# A nanobody against a probable acyl carrier protein

Let's begin with the surface the nanobody covers. Our target, a probable acyl carrier protein, offers a helical face with small, hydrophobic and acidic side chains, bordered by loops and the tail of the chain.

The target: MTDQQLDYQVTVEELSALMKRTAGVHVDPVTLRQQADDGFDTFGLDSLGLLGIVAELEKRYGLGLPEQAERCKTPADFLALVNGALKTGV

The starting nanobody: QVQLVESGGGLVQAGGSLRLSCAASGSSISTYAMGWYRQAPGKQRDFLAVILRSGGTAYADSVKGRFTISRDNAKNTAYLQMNSLKVEDTAVYYCAAWGREDYSLAYWGQGTQVTVSS

Computed backbone of the complex, before any changes:
Amino acid sequence: MTDQQLDYQVTVEELSALMKRTAGVHVDPVTLRQQADDGFDTFGLDSLGLLGIVAELEKRYGLGLPEQAERCKTPADFLALVNGALKTGV
Amino acid sequence: QVQLVESGGGLVQAGGSLRLSCAASGSSISTYAMGWYRQAPGKQRDFLAVILRSGGTAYADSVKGRFTISRDNAKNTAYLQMNSLKVEDTAVYYCAAWGREDYSLAYWGQGTQVTVSS
């Protein structure tokens, strides 16, 4: 039992879609999950692309993410940081 | 699966310091990102700090410069050093760990009370 129904969170599937939609980087969610500890650069996502993903998430959720989100090197770190920041409710 | 137990809370005068500990069991924290949160009565749970597996850290603006998150993987423990405490820091403080496989899955401790008196 969790209260996740009222909390927003970014899934690996959503990140895969954002990488494609905002940065033109194609990696399927299964591969992304398996290689989530590899650097974003190994998938072809650069810092400008990551900044774009952060901007889209801030717009979607209506809140500011920590500045360090745009400096995350791996999908695993990015998801942990973003989802940590999104857990702001009861 | 990881179990988390916070300790180190208590009553402290404004301007004082406390160090919170988050002891983990069941799994090594070396494979988790660790975070600290707090919740005052009648308010939403607030994000305070995160320490990533890479060692990178991030802080909420309200605590930046006053709080420091750290981890000791050998002791399987994360810490929150809280300096220059204010009455508004009074809350229950929670630690969390994000899951290894689904990086969006969080495990929570039960919380430790921090009360800052003027």

Every structure and binding outcome here is computed, and none is measured. Numbering runs sequentially along each chain, without an antibody scheme. The residues we change are always the binder's, and the partners they touch are the target's. Each mutant is made from, and compared with, the best design so far, the incumbent.

## His54 and Ile98

We start with histidine in place of Ser54, which hydrogen-bonds to target Asp77, and isoleucine in place of Trp98, which rests on Gly84. All told, this mutant is predicted to bind much more weakly. It has no reliable pose, and either change could be responsible.

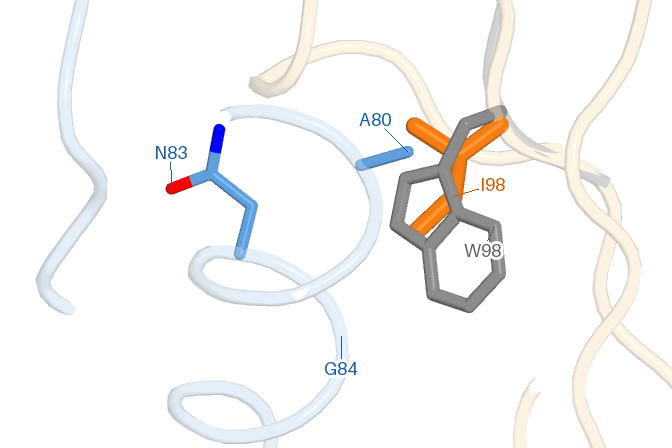
Isoleucine in place of Trp98, overlaid on the earlier pose near Ala80, Asn83 and Gly84, with the old side chain gray, the new one orange and target residues blue. In every panel, a dashed line is a polar contact in that particular model; the text goes by what most predictions agree on, which may be fewer bonds.

## Leu53 and Lys54

Next comes leucine in place of Arg53, the salt-bridge partner of target Asp37, with lysine in place of Ser54, Asp77's partner. The complex is likely far looser than the incumbent's. Its arrangement is uncertain, but lysine may be too long for serine's close-range bond, despite the attractive charge.

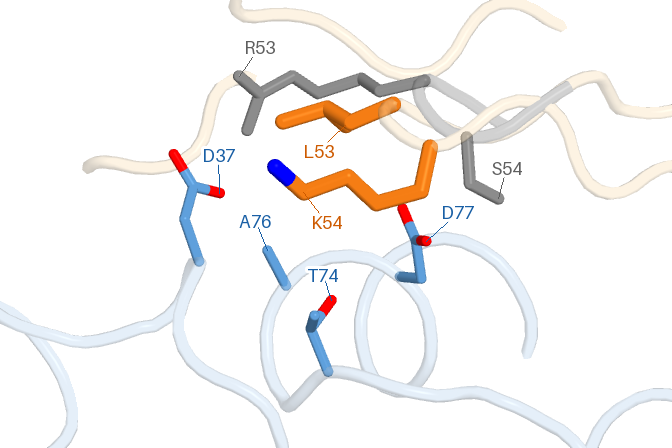
Leucine and lysine in place of Arg53 and Ser54, near target Asp37 and Asp77.

## Asp52, His53, Val58 and Arg104

Now we put aspartate in place of Leu52, histidine in place of Arg53, valine in place of Ala58 and arginine in place of Ser104. The originals touch target Asp77 and Leu81, Asp37, Gln68, and Gln9, respectively. From the prediction, it seems this mutant binds far less strongly. No dependable pose emerges; repulsion between Asp52 and target Asp77 is one suspect.

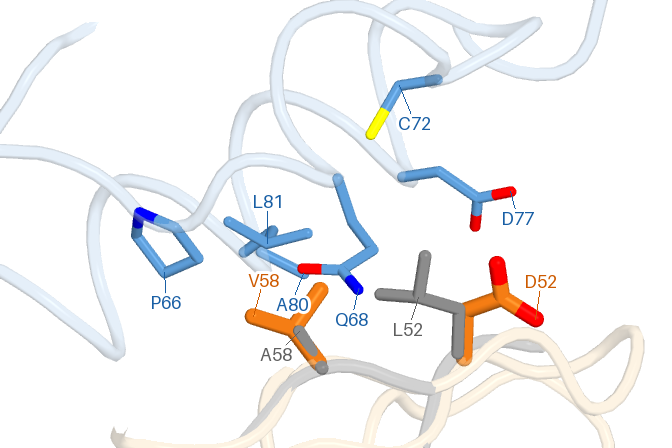
Aspartate and valine in place of Leu52 and Ala58, overlaid on the earlier pose near target Gln68, Asp77 and Leu81.

## Ile52, Glu57, Leu58 and Leu103

Take isoleucine in place of Leu52, glutamate in place of Thr57, and leucine in place of both Ala58 and Tyr103. Leu52 lies on target Asp77 and Leu81, Thr57 grazes Gln68, Ala58 sits against it, and Tyr103 covers Ala76 and Leu79. Here is the computed call: binding is sharply down. Without a trustworthy pose, we cannot divide the blame.

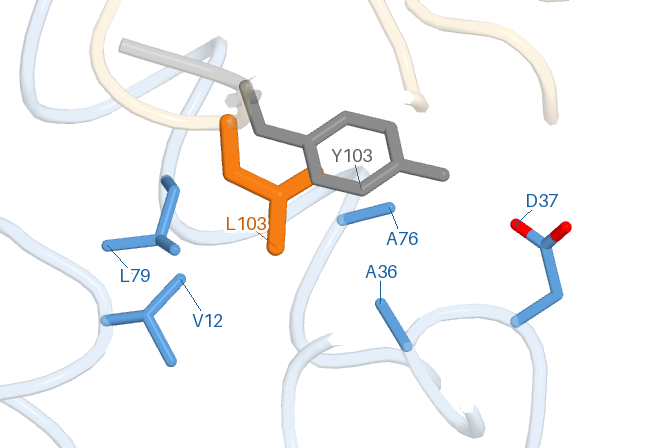
Leucine in place of Tyr103, near target Ala76 and Leu79.

## Gln52 and Leu103

Leucine in place of Tyr103 now comes with glutamine in place of Leu52, at the contacts we just saw. Predicted recognition of the target is much poorer. The placement is unresolved, though a polar amide plausibly suits target Leu81 badly, and leucine lacks tyrosine's broad ring.

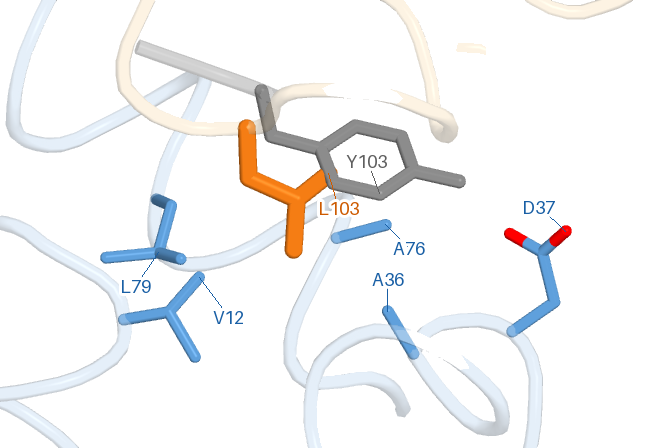
Leucine in place of Tyr103, near target Val12, Ala76 and Leu79.

## His54, Gln103, Lys104 and Thr106

Here we have histidine in place of Ser54, glutamine in place of Tyr103, lysine in place of Ser104 and threonine in place of Ala106. The originals meet target Asp77, Ala76 and Leu79, Gln9, and, faintly, Lys87. As a result, predicted affinity is lost. There is no firm pose, but losing the serine's bond or the aromatic ring may matter.

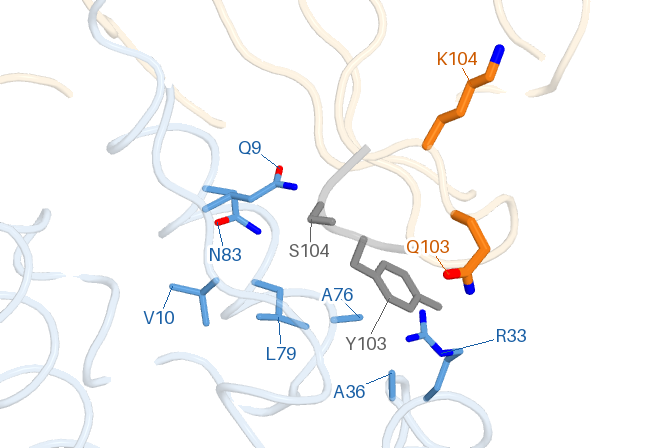
Glutamine and lysine in place of Tyr103 and Ser104, overlaid on the earlier pose near target Gln9 and Leu79.

## Ser58

Consider serine in place of Ala58, which sits against target Gln68. All told, the mutant is expected to bind more weakly. We get no settled pose, but the change stands alone, suggesting that even an added hydroxyl is unwelcome here.

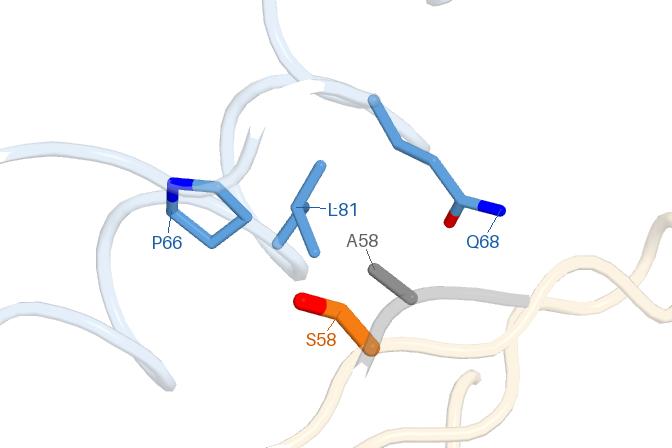
Serine in place of Ala58, near target Pro66, Gln68 and Leu81.

## Ile59

Now try isoleucine in place of Tyr59, which has no lasting target contact. The complex is likely far tighter, and this becomes the incumbent. Ile59 makes no steady contact either. Elsewhere, binder Arg45 and Trp98 gain hydrogen bonds to the backbones of target Lys87 and Ala80, and Ala106 settles against Lys87. I infer an indirect effect on how the nanobody sits.

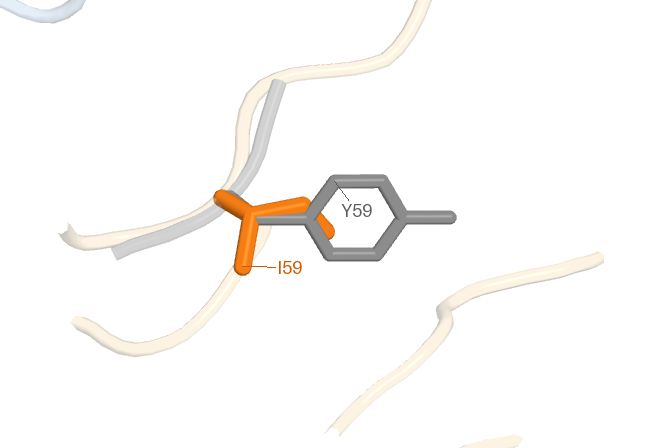
Isoleucine in place of Tyr59, with no target residue close enough to draw.

## Gln52, Trp54, Arg104 and Tyr106

We add glutamine in place of Leu52, tryptophan in place of Ser54, arginine in place of Ser104 and tyrosine in place of Ala106. The originals touch target Asp77, Ala80 and Leu81 from position 52, then Asp77, Gln9 and Lys87, respectively. It seems the modelled mutant binds far less strongly. It finds no convincing pose, perhaps because the added bulk crowds the interface.

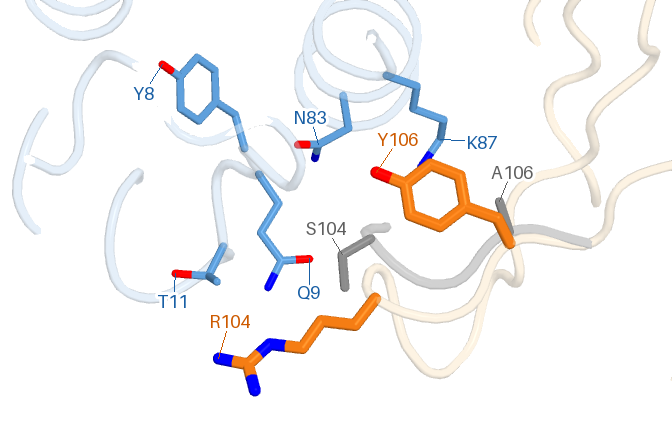
Tyrosine and arginine in place of Ala106 and Ser104, overlaid on the earlier pose near target Gln9 and Lys87.

## Leu101 and Trp107

Next is leucine in place of Glu101, which brushes target Arg33, and tryptophan in place of Tyr107, which has no stable partner. The computed call: binding is up, and both changes carry forward. Leu101 nestles against target Val12, Arg33, Ala36 and Ala76, while Trp107 stays unengaged. Binder Ser104 and Ala106 lose their holds on Gln9 and Lys87. Hydrophobic burial may explain the gain, though neither change is isolated.

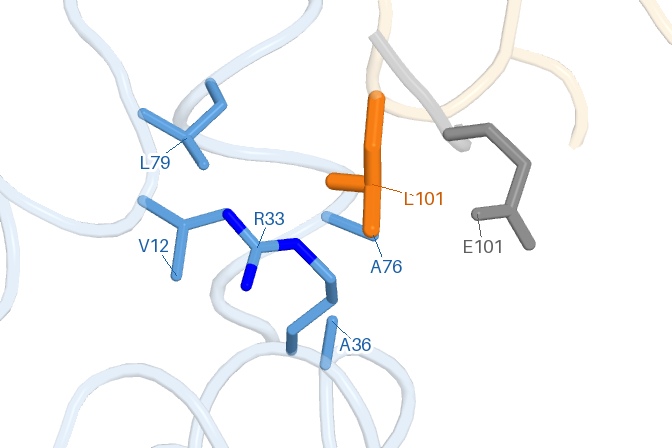
Leucine in place of Glu101, near target Val12, Arg33, Ala36 and Ala76.

## Leu58 and Thr101

We put leucine in place of Ala58, now against target Pro66, Gln68 and Leu81, and threonine in place of Leu101, on the patch just described. Predicted recognition is far poorer. The pose is uncertain, but crowding at 58 would fit what we have seen.

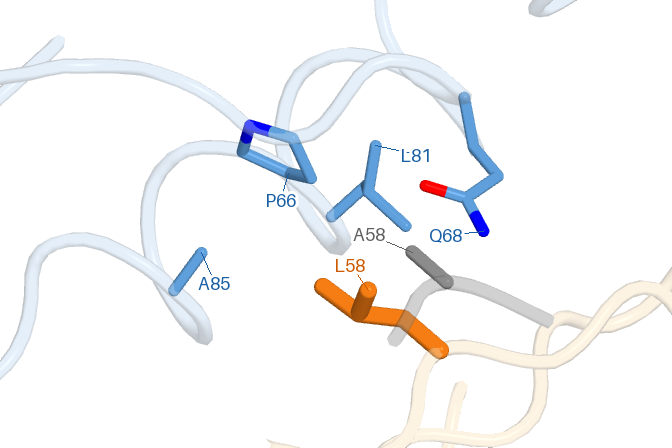
Leucine in place of Ala58, near target Pro66, Gln68 and Leu81.

## Glu53 and Gly58

Now comes glutamate in place of Arg53, paired with target Asp37, and glycine in place of Ala58, against Pro66, Gln68 and Leu81. As a result, predicted affinity is gained, and we keep both. Glu53 has no steady partner, so that salt bridge is dispensable here. Gly58 only skims its neighbors. Removing the methyl may ease a tight fit, but the contacts don't settle it.

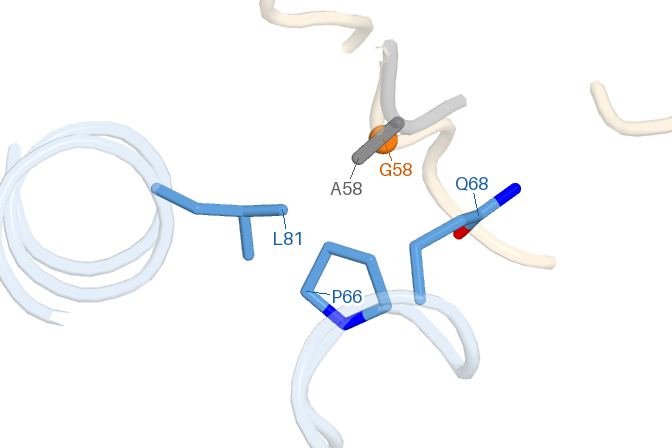
Glycine in place of Ala58, near target Pro66, Gln68 and Leu81.

## Asp58 and Ala104

Take aspartate in place of Gly58, lightly touching those same neighbors, and alanine in place of Ser104, which grazes target Gln9. All told, predicted binding is much weaker. Ala104 still grazes Gln9. Asp58 presses on Pro66, Gln68 and Leu81, while binder Phe47 and Val50 lose contact with Pro66 and Leu81, respectively. A carboxylate in this largely nonpolar spot may wedge the surfaces apart.

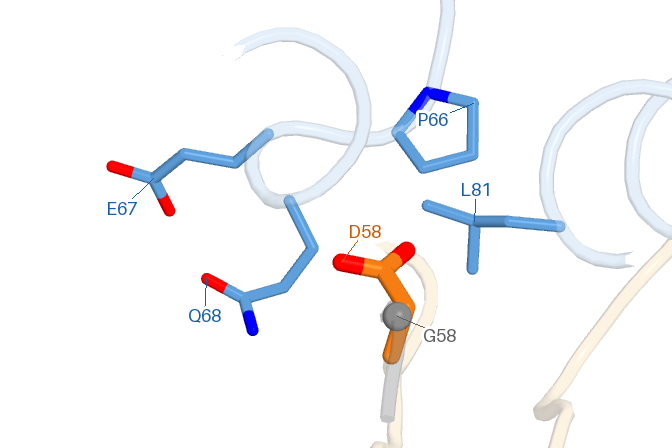
Aspartate in place of Gly58, near target Pro66, Glu67, Gln68 and Leu81.

## Ala52, Asn57, Glu101 and Tyr104

Here we put alanine in place of Leu52, asparagine in place of Thr57, glutamate in place of Leu101 and tyrosine in place of Ser104. Leu52 covers target Asp77, Ala80 and Leu81, and Leu101 covers Ala36 and Ala76. Thr57 skims Gln68 and Leu81, and Ser104 skims Gln9. The complex is likely tighter, giving us a new incumbent.

Ala52 retains only Asp77, Asn57 remains peripheral, and Glu101 disengages. Tyr104 lies against Gln9 and makes a backbone hydrogen bond with it. Binder Val50 reaches Gly84 and Ile59 gains a backbone bond with Gln68, while Trp98 loses its bond to Ala80 and Tyr103 leaves Gln9. The nanobody may be reseating, but no single change earns the credit.

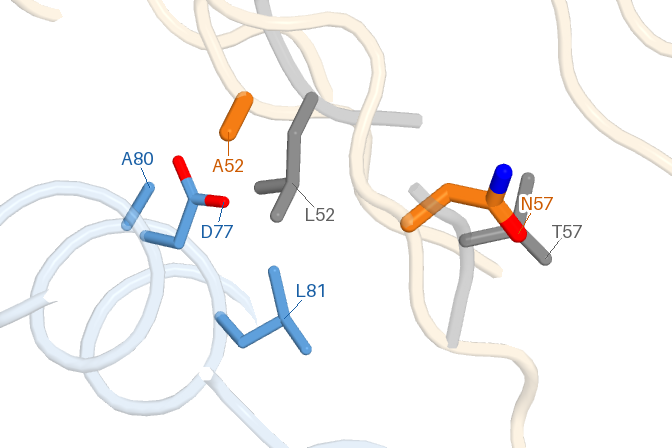
Alanine and asparagine in place of Leu52 and Thr57, near target Asp77, Ala80 and Leu81.

## Asn98 and Leu103

Consider asparagine in place of Trp98, against target Gly84 and Lys87, and leucine in place of Tyr103, which covers Leu79 and Asn83 and has a backbone bond with Lys87. It seems the modelled mutant binds far less strongly. No reliable pose remains, plausibly because smaller side chains cannot cover the helix as rings do.

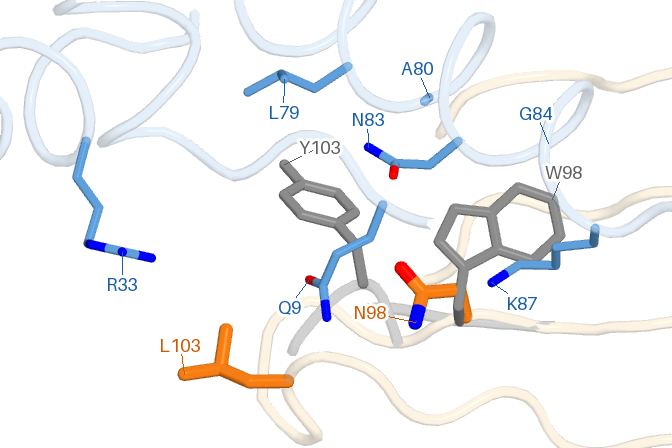
Leucine and asparagine in place of Tyr103 and Trp98, overlaid on the earlier pose near target Leu79, Gly84 and Lys87.

## Phe54, Ile56, Thr103 and Phe104

We try phenylalanine in place of both Ser54 and Tyr104, isoleucine in place of Gly56 and threonine in place of Tyr103. Ser54 bonds to target Asp77, Tyr104 holds Gln9, Gly56 brushes Asp77 and Leu81, and Tyr103 meets Leu79, Asn83 and Lys87. The computed call: binding is steeply down. The pose is unresolved, and positions 54 and 103 are again suspects.

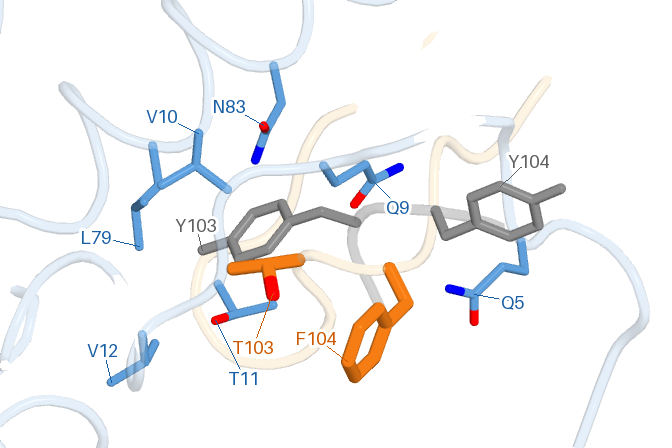
Phenylalanine and threonine in place of Tyr104 and Tyr103, near target Gln9, Leu79 and Asn83.

## His102 and His104

Now we put histidine in place of both Asp102, which grazes target Gln9, and Tyr104, which holds it. Predicted recognition is essentially intact, and the incumbent stays. His102 has no steady partner, while His104 touches Leu6 and Gln9 and hydrogen-bonds to the latter. One polar ring can apparently stand in for another.

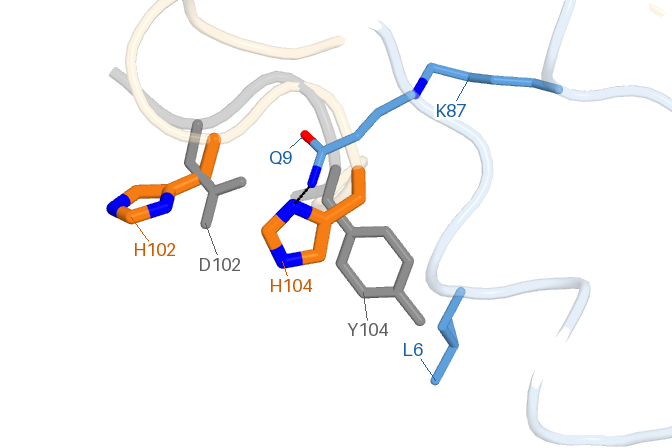
Histidine in place of Tyr104 and Asp102, near target Leu6 and Gln9.

## What this target wants

The best design carries Ala52, Glu53, Asn57, Gly58, Ile59, Tyr104 and Trp107. It is predicted to bind far better than the start, with a confidently modelled interface.

Its sequence: QVQLVESGGGLVQAGGSLRLSCAASGSSISTYAMGWYRQAPGKQRDFLAVIAESGGNGIADSVKGRFTISRDNAKNTAYLQMNSLKVEDTAVYYCAAWGREDYYLAWWGQGTQVTVSS

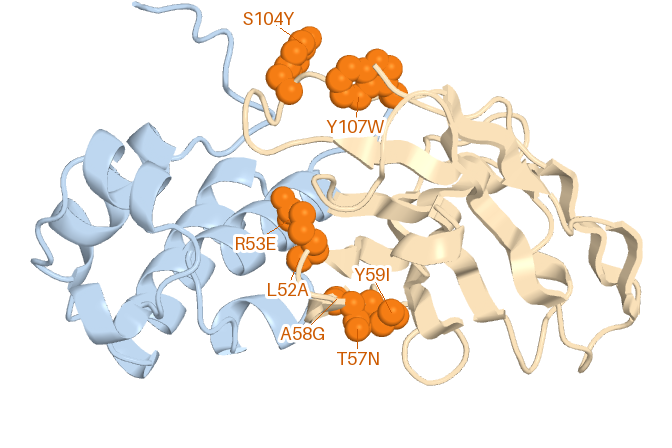
The final complex, with the target pale blue, the binder pale orange and side chains that differ from the start as orange spheres.

The predictions favor aromatic cover for the target's last helix: Trp98 on target Gly84 and Lys87, and Tyr103 on Leu79 and Asn83. They favor small, polar Ser54 facing target Asp77. Every mutant altering these positions fares worse, although always alongside other changes. Tyrosine or histidine at 104 suits target Gln9, and isoleucine at 59, the only isolated gain, seems to help indirectly.

The framework contributes too. Binder Tyr37 and Arg45 bond to the backbones of target Gly84 and Lys87, and Phe47 covers Pro66, Gly84 and Ala85. Binder Lys64 and Arg100 form salt bridges with target Glu67 and Asp37, while neither Arg53 nor Leu101 is needed.

Finally, the predictions favor leaving room near target Leu81, with glycine at 58 and alanine accepted at 52. They argue against anything larger than alanine at 58, bulk at 54, and giving up the rings at 98 and 103.